Student: The target is a putative pterin-4-alpha-carbinolamine dehydratase: MMAEREPTCSDAEVEAALAALPGWYLQDGWIRRVFTTDGWPTTLMLVNAIGYVAEAAYHHPDLSVTWGRVIVKLRTHSAGGLTPKDFELARRLEEVVLWRPAGPGLTGTPNAFVRGGDPR

The starting minibinder is: SVESYFSELADFVLKNPSEKVSKSELRSMRSLIRAAESALKNEPDDLSPSQQKRIRIVLSAAIEKWEIFEKEARKSEGSDSESEEEEQ

A model of the two together, with the target as the first chain:
């Protein structure tokens, strides 16, 4: 009896998926995203938000955390590479972390808060 | 927008080849591919070279994946009344 390993994405599939995720980049076999913040309290808040989404999805990134920065790193350890789960979670994180109100009701934060897009 | 087209196409590229894809879904994806091709042709001034490259990458991969699923769908039709066991 052998555990069935999830198929990993081909290089072409990774390239196509990343093309649809501006700000995410491939490095050393992981897809990665840098988020910058206005300081340590926001950084910890961001780590908890990412943690909540990751637990709900039951797919967990590695995080590098410094005073005003979180680097999110995704791959599927059990598959030994990148799978569609990595890209699905990446998209969800973009939607959650960078969401800002657009309607007339909620006005959004005046603070620098969280931003993306730094390294690419 | 062009970006929304390519999010859907990227999701399609990532489908497991063993997943079942209905004829209706294949027709919808074919329409999206054509819309994306038209948008790329008609919006060169609104798109940076980097964006154009991204669009072409996603589009090329989606077309290839669509052909794989279309081939599987033809197999199912070729198996006629017995194809319920090989839903593709």
């Amino acid at each position: 009896m052998m555990a069935e390993r999830e198929p990993t994405c081909s290089d072409a599939e990774v390239e196509a998926a990343l093309a649809a995720l501006p700000g995410w980049y491939l490095q050393d076999g992981w897809i990665r995203r840098v988020f910058t913040t206005d300081g340590w309290p926001t950084t910890l808040m961001l780590v908890n938000a990412i943690g909540y989404v990751a637990e709900a999805a039951y797919h967990h990134p590695d995080l590098s955390v410094t005073w005003g920065r979180v680097i999110v790193k995704l791959r599927t350890h059990s598959a030994g590479g990148l799978t569609p789960k990595d890209f699905e979670l990446a998209r969800r994180l973009e939607e959650v972390v960078l969401w800002r109100p657009a309607g007339p009701g909620l006005t959004g934060t005046p603070n620098a808060f969280v931003r993306g897009g730094d390294p690419r | 927008s062009v970006e929304s087209y390519f999010s859907e196409l990227a999701d399609f590229v990532l489908k497991n080849p063993s997943e079942k894809v209905s004829k209706s879904e294949l027709r919808s994806m074919r329409s999206l591919i054509r819309a994306a091709e038209s948008a790329l042709k008609n919006e060169p001034d609104d798109l940076s070279p980097s964006q154009q490259k991204r669009i072409r990458i996603v589009l090329s991969a989606a077309i290839e994946k669509w052909e794989i699923f279309e081939k599987e769908a033809r197999k199912s039709e070729g198996s006629d009344s017995e194809s319920e066991e090989e839903e593709q």

Tutor: Every structure here is predicted, and every binding outcome is inferred from those structures rather than measured.

Student: The first trial gives the binder lysine in place of Phe6, Ile63 and Glu67. Only Phe6 reaches the target, grazing its Ala20. What happens?

Tutor: Predicted binding is stronger, and this becomes the baseline. Lys6 rests against target Ala20, while the other lysines make no lasting contact. That closer fit may help, but no substitution can be credited alone.

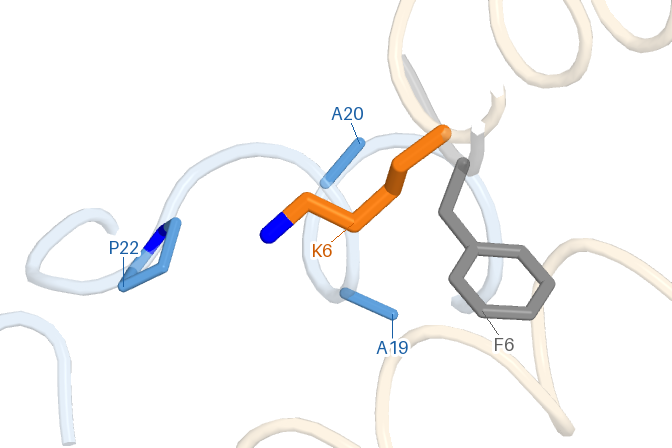
Lysine (orange) in place of binder Phe6 (gray), with target Ala19, Ala20 and Pro22 (blue). Here and below, any dashes link polar atoms that lie close in one sampled model; the text follows the consensus of the predictions, so the two can differ.

Student: What about alanine in place of Asp11, glutamine in place of Asn16 and phenylalanine in place of Ile57? Asp11 forms a salt bridge with target Arg91, Asn16 touches target Pro7, and Ile57 lies against target Glu15, Ala16 and Ala19.

Tutor: Predicted binding is far weaker, so the baseline stays. The binder cannot be placed reliably, leaving its new contacts unknown. Phenylalanine may be too bulky against the target helix.

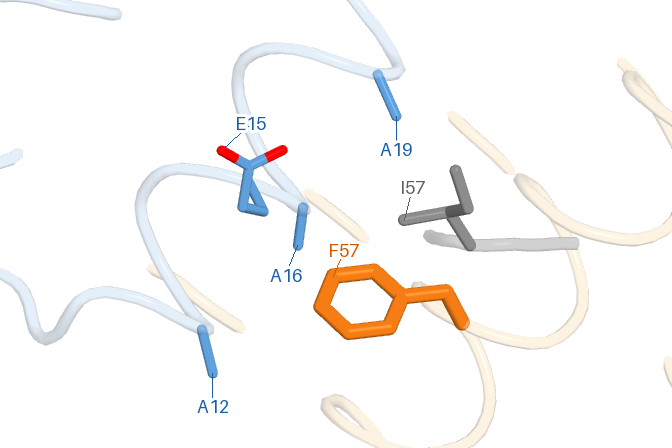
Phenylalanine in place of binder Ile57, with target Ala12, Glu15, Ala16 and Ala19.

Student: And isoleucine in place of Leu14, leucine in place of Ile57 and arginine in place of Lys65? Leu14 sits among target Ala17, Pro84 and Phe87, Ile57 meets the target helix, and Lys65 pairs with target Glu13.

Tutor: Together they are predicted to diminish binding greatly and are dropped. No dependable arrangement emerges. Since charge and hydrophobicity are preserved, side-chain shape probably matters somewhere among these positions.

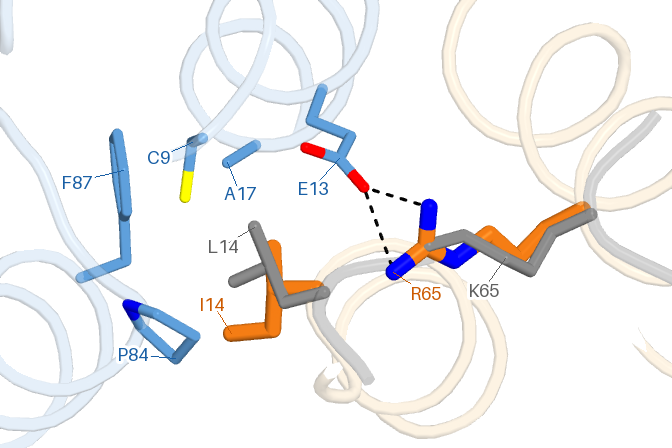
Isoleucine in place of binder Leu14 and arginine in place of Lys65, with target Glu13, Ala17, Pro84 and Phe87.

Student: How about arginine in place of Lys23, on the binder's second helix, without steady target contact?

Tutor: Predicted binding is about the same, and Lys23 stays. Arg23 also makes no lasting contact. Elsewhere, binder Arg54 gains hydrogen bonds to the backbone of target Leu18 and Ala19, without evident benefit.

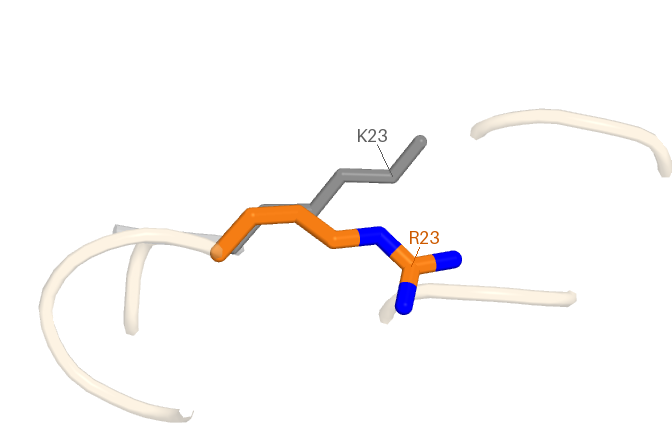
Arginine in place of binder Lys23, with no target residue close enough to draw.

Student: Next is aspartate in place of Ser50, on the third helix, and of Glu84 and Glu86, in the binder's tail. None holds a target contact.

Tutor: This set is predicted to boost binding and becomes the baseline. The aspartates form no steady contacts either. Binder Arg54 gains the same backbone hydrogen bonds, but those brought no benefit in the previous trial, so the contacts don't clearly explain the gain.

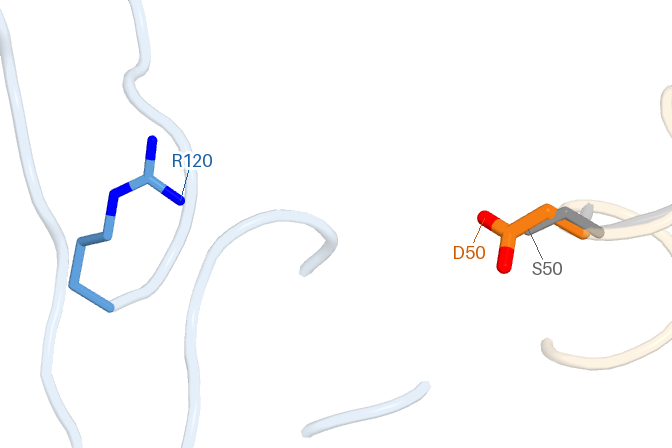
Aspartate in place of binder Ser50, with target Arg120.

Student: What of glutamine in place of Lys6, threonine in place of Val13 and arginine in place of Lys65? Lys6 touches target Ala20, while Val13 leans on target Glu13, the salt-bridge partner of Lys65.

Tutor: Predicted binding is much weaker, and the baseline holds. Gln6 keeps the contact and Arg65 the bridge, but Thr13 only brushes target Glu13 and Ala16. Trading a methyl for a hydroxyl may loosen packing there, though that substitution isn't isolated.

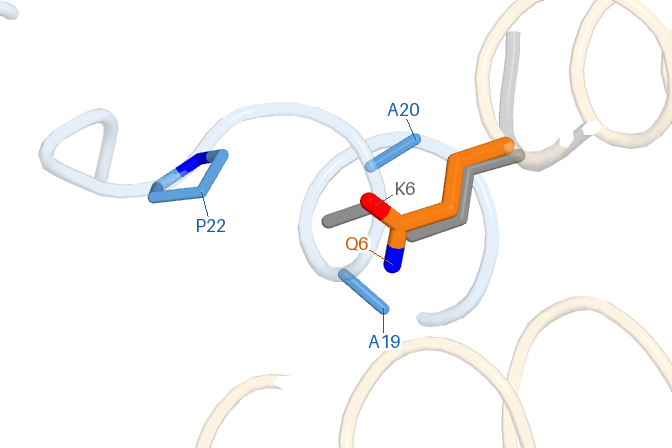
Glutamine in place of binder Lys6, with target Ala19, Ala20 and Pro22.

Student: Then comes isoleucine in place of Val13, phenylalanine in place of Lys15 and lysine in place of Arg54. Val13 contacts target Glu13, which Lys15 skims from a loop. Arg54 has its hydrogen bonds and lies against target Ala19 and Pro22.

Tutor: The trio is predicted to diminish binding sharply and is discarded. Ile13 shifts to target Ala16, Phe15 finds no steady partner, and binder Leu14 loses a contact with target Glu13. Lys54 keeps only the packing against target Ala19, plausibly because it lacks arginine's broad, hydrogen-bonding guanidinium group.

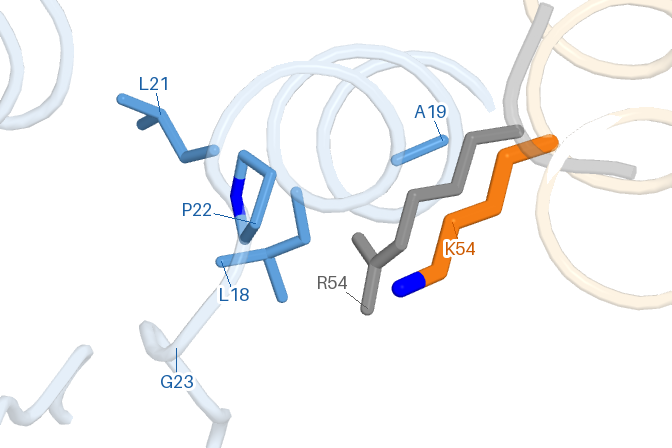
Lysine in place of binder Arg54, with target Leu18, Ala19 and Pro22.

Student: And tryptophan in place of Asp11, arginine in place of Lys15 and methionine in place of Ile57? The originals respectively bridge to target Arg91, skim target Glu13, and cover target Glu15 and Ala19.

Tutor: The baseline stays, because predicted binding is far weaker. The binder's placement is uncertain, so crowding by the larger or longer side chains is only a guess.

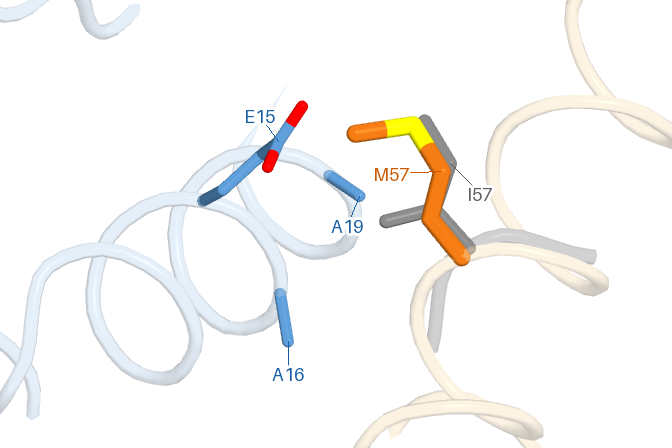
Methionine in place of binder Ile57, with target Glu15, Ala16 and Ala19.

Student: What about methionine in place of Leu14, threonine in place of Ile57 and aspartate in place of Lys65? Leu14 contacts target Glu13, Ala17, Pro84 and Phe87, Ile57 covers target Glu15 and Ala19, and Lys65 has its salt bridge.

Tutor: Predicted binding is much weaker, and none is kept. There is no trustworthy pose, but aspartate could repel target Glu13, and threonine offers less nonpolar surface.

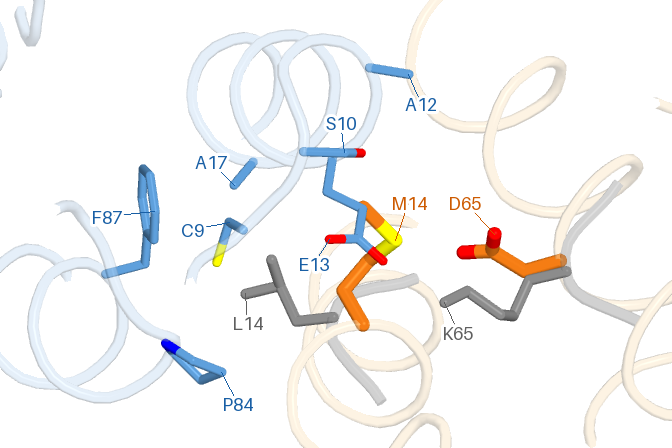
Methionine in place of binder Leu14 and aspartate in place of Lys65, overlaid on the earlier pose, with target Glu13, Ala17, Pro84 and Phe87.

Student: What does leucine in place of Lys6 do? That first-helix lysine rests on target Ala20.

Tutor: It is predicted to boost binding and joins the baseline. Leu6 lightly touches target Ala19 and Ala20. Binder Val58 gains packing against target Ala16, while binder Arg54 loses its hydrogen bond to target Leu18. An uncharged aliphatic side chain probably suits these alanines better than lysine does.

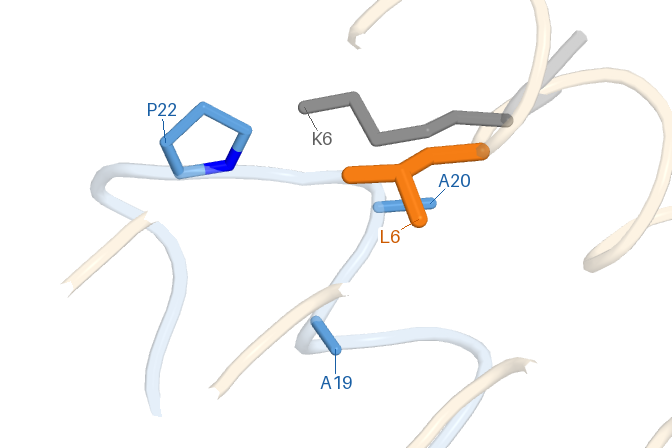
Leucine in place of binder Lys6, with target Ala19, Ala20 and Pro22.

Student: And methionine in place of Arg54, which lies against target Ala19 and Pro22 and hydrogen-bonds to the Ala19 backbone?

Tutor: That alone makes predicted binding far weaker, so arginine stays. Met54 still touches target Ala19 but loses the hydrogen bond and the proline contact. Backbone carbonyls are often exposed where a helix ends, and arginine may suit this spot by bonding and packing at once, which neither methionine nor lysine reproduces.

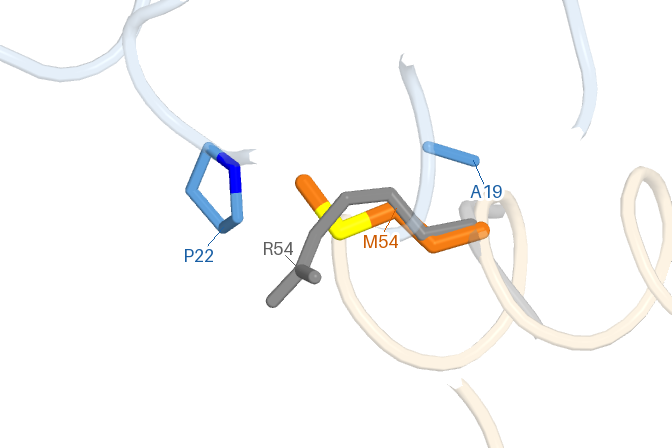
Methionine in place of binder Arg54, with target Ala19 and Pro22.

Student: Suppose methionine in place of Arg54 comes with lysine in place of Val13 and leucine in place of Ile57? Val13 meets target Glu13, and Ile57 meets target Glu15, Ala16 and Ala19.

Tutor: Again predicted binding is far weaker, leaving the baseline unchanged. No reliable complex is modelled. Losing Arg54 could suffice, so this says little about the other substitutions.

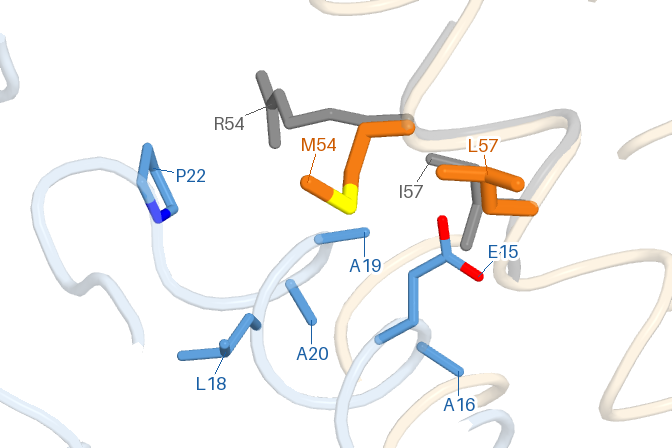
Methionine in place of binder Arg54 and leucine in place of Ile57, overlaid on the earlier pose, with target Glu15, Ala16, Ala19 and Pro22.

Student: How about alanine in place of Leu6, glutamate in place of Val13 and phenylalanine in place of Lys65? Leu6 brushes target Ala19 and Ala20, and the other two engage target Glu13.

Tutor: These are predicted to diminish binding greatly and are set aside. The new contacts are unresolved, but removing a positive partner for target Glu13 while adding a negative neighbor is probably unfavorable.

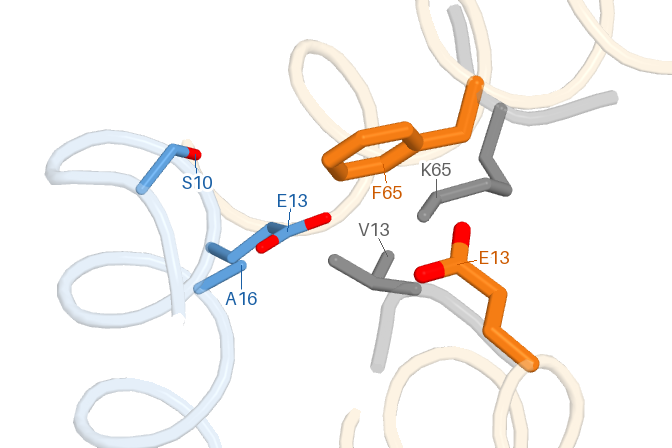
Glutamate in place of binder Val13 and phenylalanine in place of Lys65, overlaid on the earlier pose, with target Ser10, Glu13 and Ala16.

Student: And aspartate in place of Gln88, at the binder's tail end, with no regular target contact?

Tutor: Predicted binding is essentially unchanged, and Gln88 stays. Asp88 finds no steady partner either, which probably explains it.

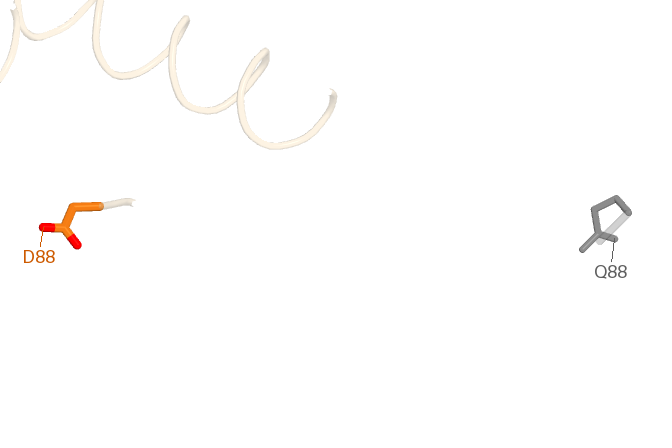
Aspartate in place of binder Gln88, with the old binder overlaid on the new pose and no target residue close enough to draw.

Student: What about alanine in place of Ser4, Asp11 and Met29? Only Asp11 engages the target, through its bridge to target Arg91.

Tutor: Predicted binding holds roughly level, and the baseline is retained. None of the alanines keeps a target contact. The bridge therefore looks dispensable, unless the other substitutions offset its loss. That shifts suspicion in the second trial toward binder Gln16 or Phe57.

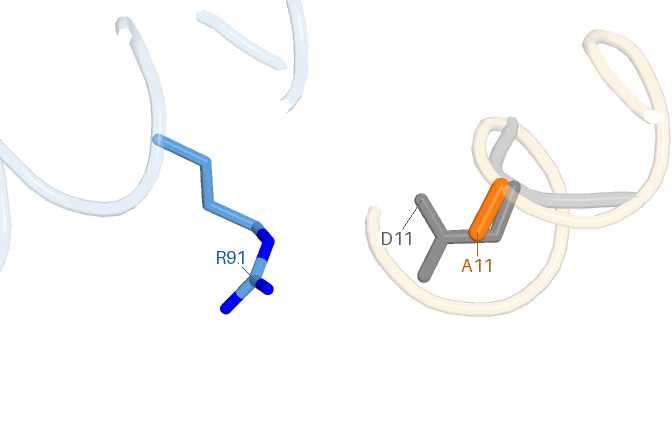
Alanine in place of binder Asp11, with target Arg91.

Student: And leucine in place of Ala36, on the second helix, with no persistent target contact?

Tutor: Predicted binding is stronger, and the substitution is kept. Leu36 has no steady target contact either, so the interface doesn't explain this. It might support the binder's own fold.

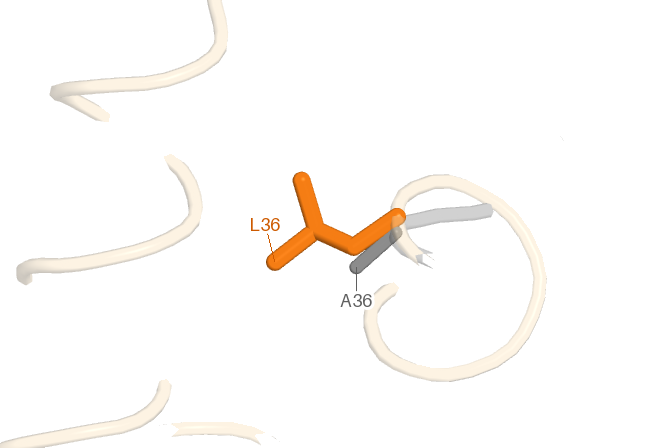
Leucine in place of binder Ala36, with no target residue close enough to draw.

Student: Which design is best overall?

Tutor: This latest baseline, whose predicted binding is far stronger than the starting design's: SVESYLSELADFVLKNPSEKVSKSELRSMRSLIRALESALKNEPDDLSPDQQKRIRIVLSAAKEKWKIFEKEARKSEGSDSESDEDEQ

It carries Leu6, Leu36, Asp50, Lys63, Lys67, Asp84 and Asp86, and its interface is modelled with confidence.

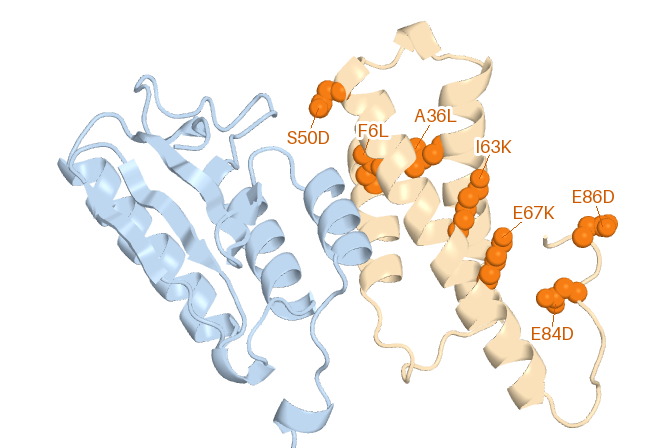
The final complex, with the target pale blue, the binder pale orange and side chains that differ from the start as orange spheres.

Student: So what does this target want from a binder?

Tutor: The predictions favor aliphatic side chains along its alanine-rich helix. From the binder's first helix, Leu6 covers target Ala20, Val13 meets target Glu13, and Leu14 nestles among target Glu13, Ala17, Pro84 and Phe87. From the third, Ile57 covers target Glu15 and Ala19, and Val58 meets target Ala16.

They also favor arginine at binder position 54, hydrogen-bonded to the backbone of target Ala19, and probably lysine at 65, opposite target Glu13. The bridge from binder Asp11 to target Arg91 appears optional.

The predictions argue most clearly against replacing Arg54. They also discourage acidic residues facing target Glu13, polar residues at binder position 13, and reshaping Leu14 or Ile57, although those warnings rest on combined substitutions.